A binder for this site must satisfy two kinds of chemistry at once. The target, a lipid/polyisoprenoid-binding YceI-like domain-containing protein from Stenotrophomonas, presents aromatic and aliphatic side chains interspersed with charged groups and loop backbone. Covering the greasy surface is favorable, but burying a polar group without a partner carries a cost. All structures and binding outcomes here come from computation, not experiment.

The target sequence is: MLAGACAQAQPPLRAAGPTQTVAIDTQRSLLGFEIRTRYGQRLTGRFPVFSGQVQTLADGRHQVSLVIDARSAEVSGHRRYTGWLRGAEFFDVQHHPQILFSSQPHPADTALAGGDVEGELTLRGIRGPIRMRVMPAQCDAPGYDCPVSGRGTVSRTVYGMDGWQLALGDRVTFVMQVRLSGVDPS

The starting design, a 90-residue minibinder, is: MSYEQFLRELRFLVALLEEQVEELPGDSPEARWTRRMAAIVDEEERALRRRRAAGEEESEAERARRRRRLYRRFLRYLRRIIRSLRRRNQ

The predicted pose of the binder on its target:
Amino acid sequence: MLAGACAQAQPPLRAAGPTQTVAIDTQRSLLGFEIRTRYGQRLTGRFPVFSGQVQTLADGRHQVSLVIDARSAEVSGHRRYTGWLRGAEFFDVQHHPQILFSSQPHPADTALAGGDVEGELTLRGIRGPIRMRVMPAQCDAPGYDCPVSGRGTVSRTVYGMDGWQLALGDRVTFVMQVRLSGVDPS
Amino acid sequence: MSYEQFLRELRFLVALLEEQVEELPGDSPEARWTRRMAAIVDEEERALRRRRAAGEEESEAERARRRRRLYRRFLRYLRRIIRSLRRRNQ
């Protein structure tokens, strides 16, 4: 129950919901991934279709969630590899059309100062931890005047992505450059 | 891993190498070695189809032997290609 018109019950314990929610601006943001081949080449892909939000919690901390349409996965400049990416040996988008990310609560100034943000990634229906390294901002209003940039790496075999072992390494790095909708509320 | 899955992985590796050598002259060593790897996969895919059409069953031991022999052939070419591409990037 969010605060209704009639009540903020009192001083004791409250089930805290977010006090503010700001949507991620998908048209001005980039979500992608990188995989290295066993011979040093880097394959770069993206997820054009996703949604997400940043919540400000009652204690002032932030929490981020993303819903990514895995069916949108593409390898930049390599359209024929897109079919393999979407196949059962990798993202398996027919059975797992969504990739989900949910961060732990973290200090609100993380977008400005940078730092590690712990979270949970659901990929191929398997939940696992992911640590996102957020870079220090290049401006005073990250998300609005400049993107919030981050990277996080996981082992693909943890998520059942067992194919392509002869050609691809085990690590998948998710990359993001995130901008927020609207105007800076501060 | 089934032999069919193994061949799909080799086909994927060949496709990646084909993309990487696409910008090199067609008579470059890397392009020639990559074409040889592609031809090997073509031959093995046809052989697999023929065995299936003849109703032959694969034992685990037969699959393992074929994978080992084929992988050894691939490693020879792959090692050459990797070394040569590394030299081009220096």

The binder lays its first helix across the target's helical Tyr81 and Trp84, strand residues Gln41 and Leu43, and loop from Trp164 to Leu168. Its third helix adds contacts at the side. Each candidate is made from the baseline, the best design so far. Changed residues always belong to the binder and lie in its first helix unless noted.

The first candidate changes Leu10 to Phe and Glu22 to Lys. Leu10 touches target Leu166, while Glu22 has no steady partner. Set against the baseline, the variant is predicted to be an equivalent binder. Phe10 meets the same leucine and Lys22 stays unengaged, so the larger ring apparently finds nothing more to cover. Neither change is kept.

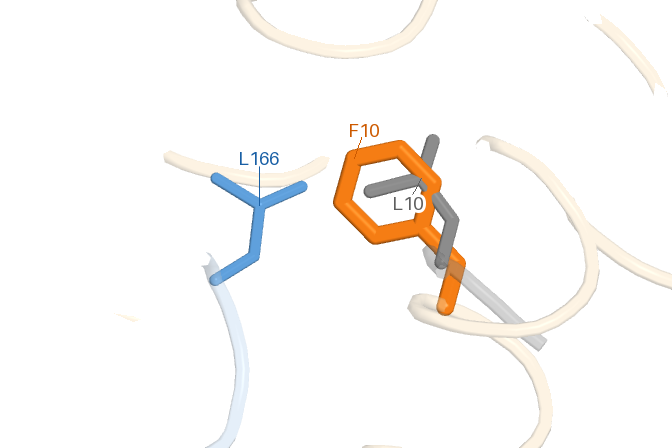
Leu10 to Phe beside target Leu166, with the old side chain gray, the new one orange and target residues blue, as in all close-ups. Only one of the repeated predictions is pictured each time, with dashes for its possible hydrogen bonds; the description keeps to bonds found in a majority of the models.

Next comes Leu17 to Phe, at a position with no lasting target contact. Modelled in complex with the target, the variant is seemingly a stronger binder. Phe17 reaches target Gln41, while binder Leu13 gains target Thr37 and binder Leu16 gains Gln41, although binder Ile82 leaves target Tyr39. The ring probably helps seat the helix against the strands. This becomes the baseline.

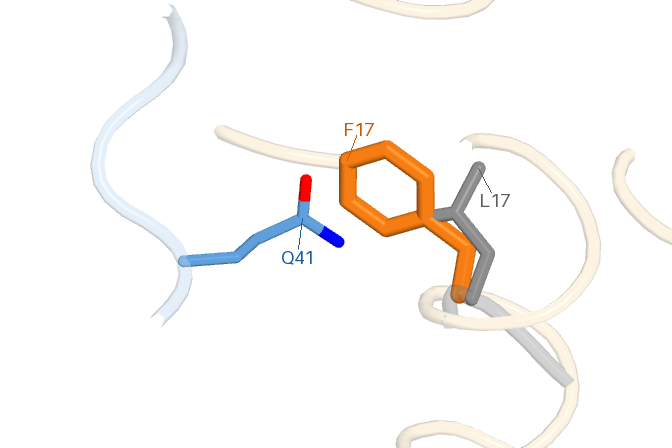
Leu17 to Phe near target Gln41, with the old binder laid onto the new pose.

Another candidate combines Phe6 to Ile, Leu10 to Met and, in the third helix, Phe74 to Leu. Phe6 and Leu10 rest against target Leu166, and Phe74 against target Tyr39. In the predictions, the combination appears neutral. Ile6 and Met10 disengage and Leu74 only grazes Leu166, but binder Met1, Arg8 and Arg11 pick up target Leu166, Trp164 and Trp84, respectively, perhaps compensating. The baseline stands.

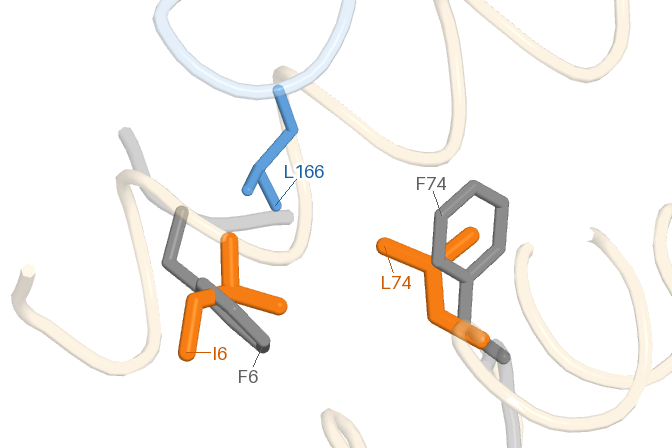
Phe74 to Leu and Phe6 to Ile near target Leu166, with the old binder laid onto the new pose.

Glu9 to Tyr, Ala15 to Tyr and Phe17 to Ser are tried together. Glu9 hydrogen-bonds to the backbone of target Trp164, Leu166 and Ala167; Ala15 sits against target Tyr81, bonding through its own backbone; and Phe17 touches target Gln41. Compared with the baseline, this is a far weaker predicted binder, and it is discarded. No reliable bound arrangement emerges. Crowding by the tyrosines or loss of the Phe17 ring could be responsible, but the effects cannot be separated.

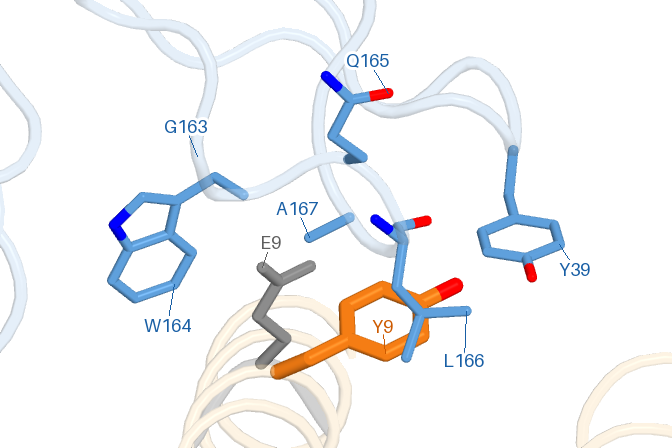
Glu9 to Tyr by target Tyr39 and the Gly163 to Ala167 loop, with the variant laid onto the earlier design's pose.

The next candidate carries Leu13 to Ile, Gln20 to Leu and, in the third helix, Arg67 to Gln. Leu13 touches target Thr37, Tyr39 and Ala167, Gln20 hydrogen-bonds to target Gln41, and Arg67 has no steady partner. The modelled complex suggests stronger binding. Ile13 trades Thr37 for target Leu166, Leu20 lies against Gln41, and Gln67 remains free. Better nonpolar fit may outweigh the lost hydrogen bond, though no single change can be credited. All three enter the baseline.

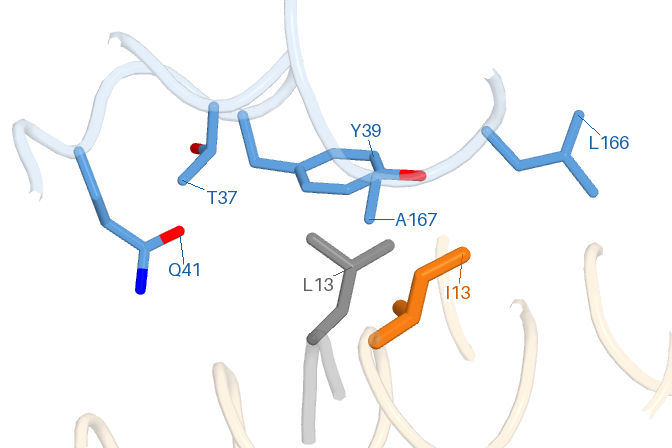
Leu13 to Ile among target Thr37, Tyr39, Gln41, Leu166 and Ala167.

Glu9 to Ser shortens a side chain that now lies along target Trp164, Gln165 and Leu166 and hydrogen-bonds to their backbone. By calculation, the change appears neutral for binding. Ser9 retains the Gln165 bond and still touches Trp164 and Leu166, suggesting that a small polar group can suffice. The baseline keeps Glu9.

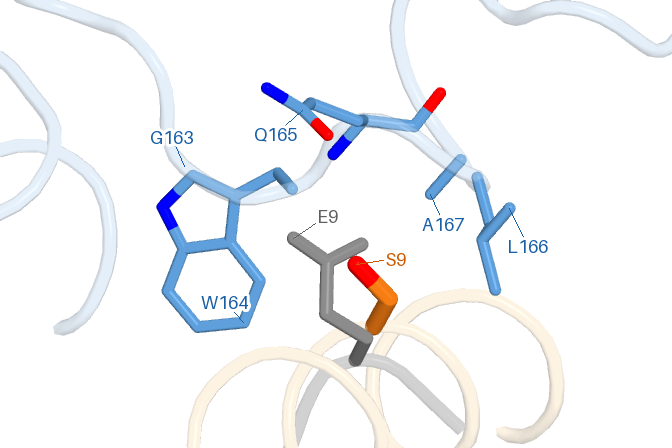
Glu9 to Ser beside the target loop from Gly163 to Ala167.

Phe12 to Ile alters a residue nestled among target Tyr81, Trp84, Leu85, Trp164, Ala167 and Leu168. Against the baseline, the variant is predicted to bind more weakly. Ile12 loses Tyr81, Leu85 and Leu168, probably because its short, branched side chain cannot reach far into this hydrophobic pocket. Phe12 stays.

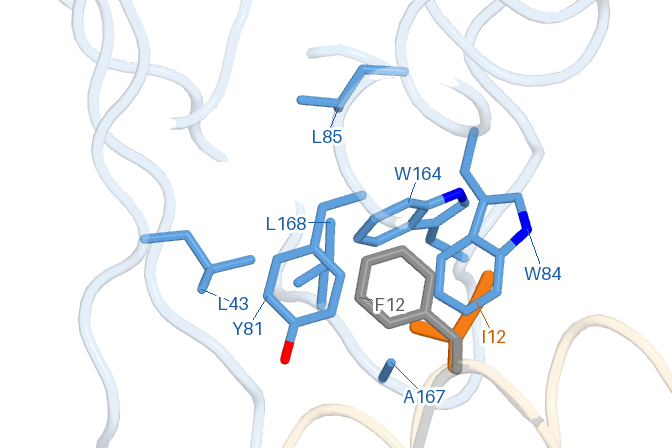
Phe12 to Ile among target Leu43, Tyr81, Trp84, Leu85, Trp164, Ala167 and Leu168.

Phe12 to Tyr is then paired with Phe17 to Lys. Phe12 occupies that pocket, and Phe17 now leans on target Tyr39. Modelled with the target, the variant seems a far weaker binder and is dropped. It has no trustworthy pose to inspect. Both changes put polar groups on hydrophobic contacts, and either could be costly.

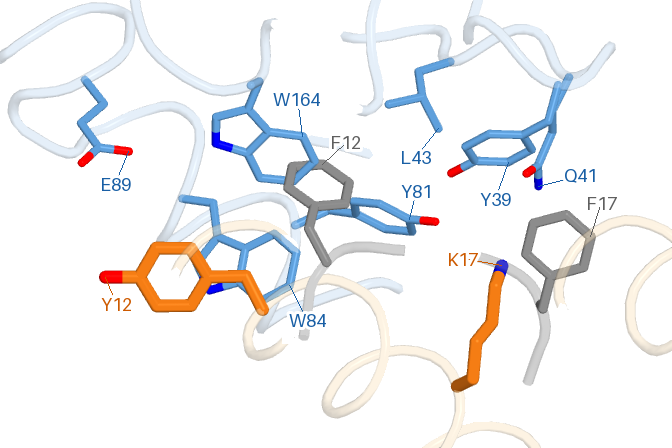
Phe12 to Tyr and Phe17 to Lys near target Tyr39, Tyr81, Trp84 and Trp164.

Another pairing is Arg8 to Ile with Glu9 to Arg. Arg8 forms a salt bridge with target Glu89 and touches target Trp164, while Glu9 bonds to the loop backbone. Computationally, the pair appears to compromise binding severely, and it is set aside. The complex cannot be modelled with confidence. Isoleucine cannot form the salt bridge, and arginine cannot accept hydrogen bonds as glutamate does, but neither explanation is isolated.

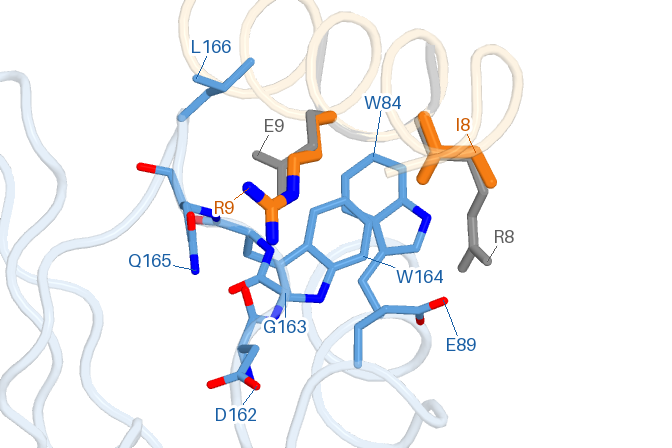
Glu9 to Arg and Arg8 to Ile near target Glu89, Trp164 and Leu166, with the variant laid onto the earlier design's pose.

Glu19 to Arg reverses the charge of a residue touching target His78. Beside the baseline, the variant is an equivalent binder in prediction. Arg19 keeps that contact and adds a hydrogen bond to the histidine, which may be too exposed to water to count for much. The change is not kept.

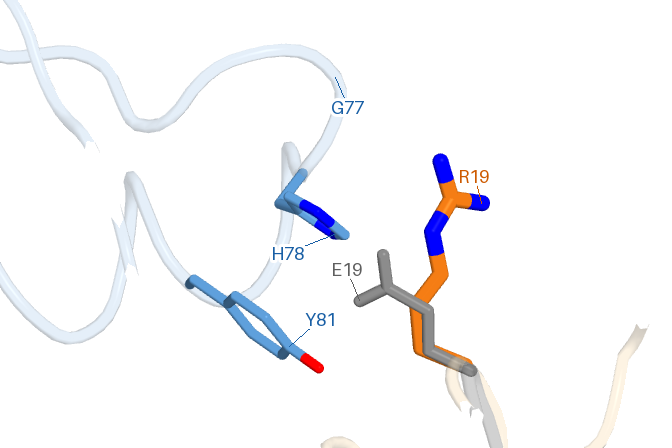
Glu19 to Arg near target Gly77, His78 and Tyr81.

The following candidate combines Glu4 to Arg with Glu19 to Asp. Glu4 has no steady target contact, and Glu19 touches target His78. In the modelled complex, the variant is seemingly a stronger binder. Asp19 hydrogen-bonds to target Tyr81, binder Leu16 regains target Gln41, and Arg4 finds no partner. The shorter acid may be better placed for the tyrosine hydroxyl, although Arg4 could contribute indirectly. Both join the baseline.

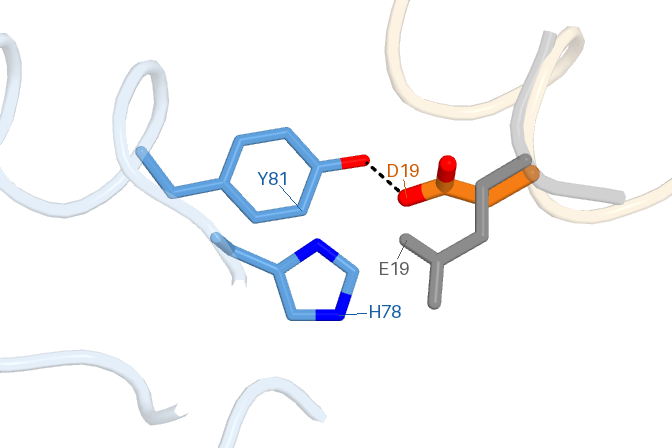
Glu19 to Asp beside target His78 and Tyr81.

Ala15 to Leu enlarges a residue lying against target Tyr81 and Trp84. According to the calculations, it appears to compromise binding greatly. Leu15 keeps both neighbors and adds target Arg80, but binder Phe12 loses target Leu43, and binder Leu16 and Ile82 lose target Tyr39. The extra bulk probably props the helix away from the strand side of the site. Ala15 is retained.

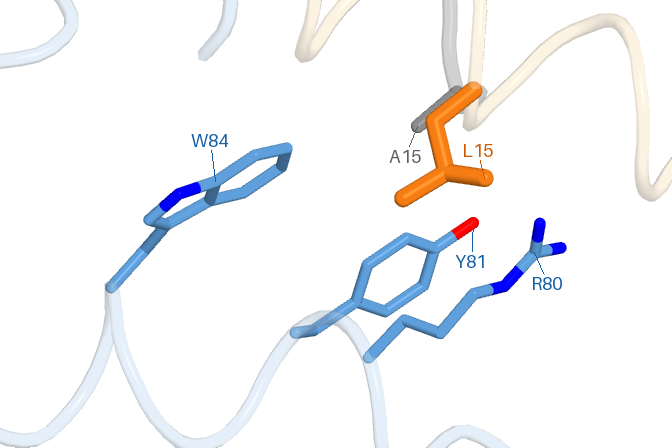
Ala15 to Leu against target Arg80, Tyr81 and Trp84.

Phe12 to Met is combined with Tyr71 to Trp in the third helix. Phe12 fills its pocket, now including target Leu43, and Tyr71 touches target Leu166. Relative to the baseline, predicted binding is about equal. Met12 gives up target Leu43, Tyr81 and Leu85 but holds Trp84, Trp164, Ala167 and Leu168, while Trp71 preserves the Leu166 contact. Both seem adequate hydrophobic substitutes, but neither is adopted.

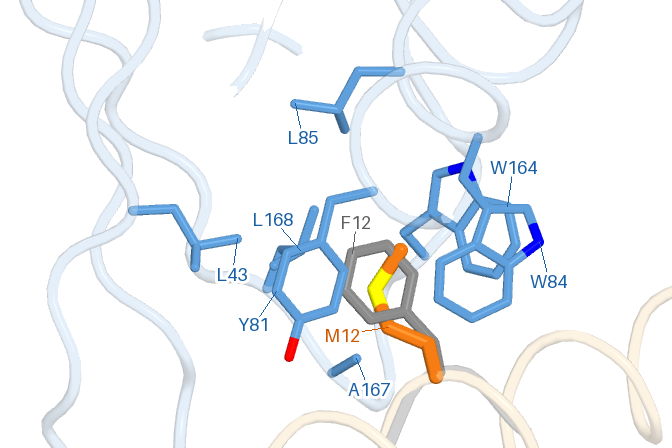
Phe12 to Met among target Leu43, Tyr81, Trp84, Leu85, Trp164, Ala167 and Leu168.

Phe12 to Met is also tried alone, replacing the same pocket-filling ring. Modelled on the target, the variant seems no different as a binder. Met12 makes the same contacts as before, and binder Arg8 loses its salt bridge to target Glu89. Unlike isoleucine, methionine still reaches target Leu168, so length and flexibility may substitute for aromaticity. The baseline is unchanged.

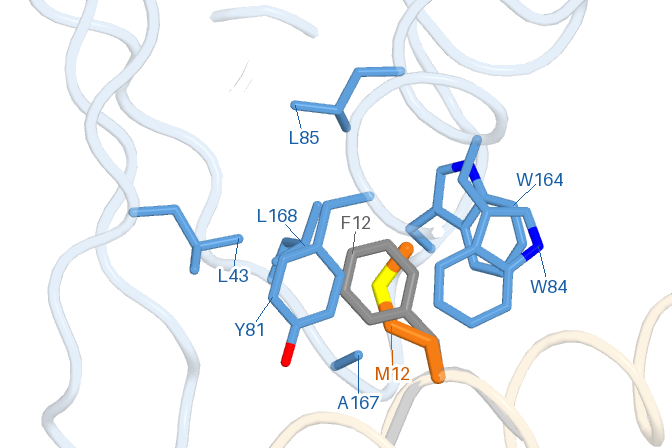
Phe12 to Met alone, with target residues including Trp84, Trp164, Ala167 and Leu168.

A further candidate joins Phe12 to Tyr with Leu20 to Val. Phe12 sits in the pocket, and Leu20 covers target Gln41. In the predictions, the pair appears to compromise binding heavily and is rejected. Tyr12 keeps only target Trp84 and Trp164 from the pocket and hydrogen-bonds to target Glu89, while Val20 hardly reaches Gln41. The hydroxyl may draw the ring out toward a polar partner, though the valine could share the blame.

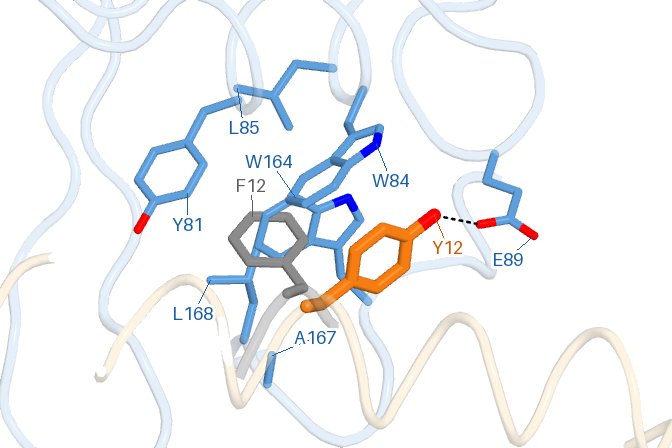
Phe12 to Tyr near target Tyr81, Trp84, Leu85, Glu89, Trp164, Ala167 and Leu168.

Gln5 to Lys and Glu9 to Ser are tried with Glu44 to Ala in the second helix. Gln5 touches target Glu89, Glu9 bonds to the loop backbone, and Glu44 has no steady target partner. Set against the baseline, the variant is expected to bind equivalently. Lys5 adds a salt bridge to target Asp162, Ser9 bonds to the backbone of target Gln165, and Ala44 stays unengaged. Binder Leu16 loses target Tyr39 and Gln41, possibly offsetting any gain. The baseline holds.

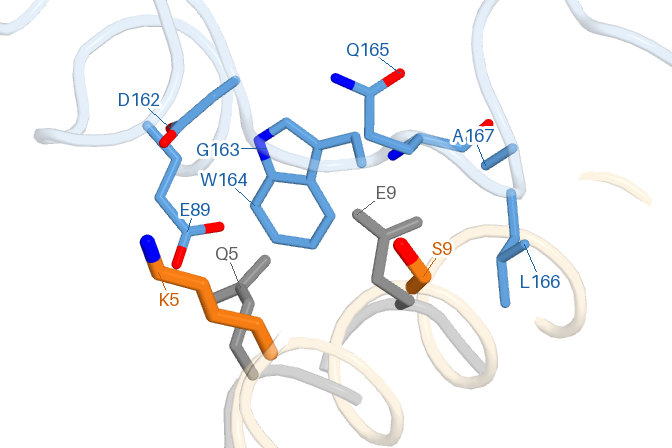
Glu9 to Ser and Gln5 to Lys near target Glu89 and the Asp162 to Ala167 loop.

The best design overall carries Glu4 to Arg, Leu13 to Ile, Leu17 to Phe, Glu19 to Asp, Gln20 to Leu and Arg67 to Gln. It is predicted to bind far better than the start, through a confidently modelled interface.

Its sequence is: MSYRQFLRELRFIVALFEDLVEELPGDSPEARWTRRMAAIVDEEERALRRRRAAGEEESEAERARRQRRLYRRFLRYLRRIIRSLRRRNQ

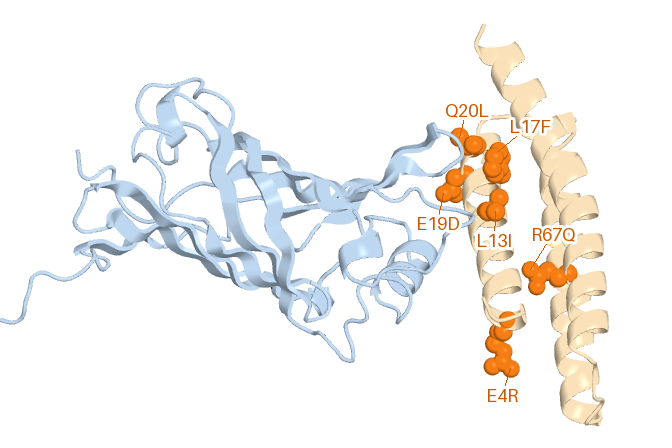
The whole final complex, with the target pale blue, the binder pale orange and side chains that differ from the start as orange spheres.

For this target, the predictions favor a helix anchored by a long, nonpolar side chain at binder position 12, Phe or Met, reaching past target Trp84 and Trp164 to Leu168. Position 15 is best kept small against target Tyr81 and Trp84. Binder Ile13, Leu16, Phe17 and Leu20 supply hydrophobic cover around target Tyr39 and Gln41. Among polar contacts, the favored design has Glu9, for which Ser can substitute, bonding to the target's loop backbone, Asp19 bonding to target Tyr81, and Arg8 near target Glu89. The predictions argue against Ile at position 12 and bulk at 15. Less certainly, because these changes come only in combinations, they disfavor Tyr at 12, Tyr or Arg at 9, and polar residues at 17.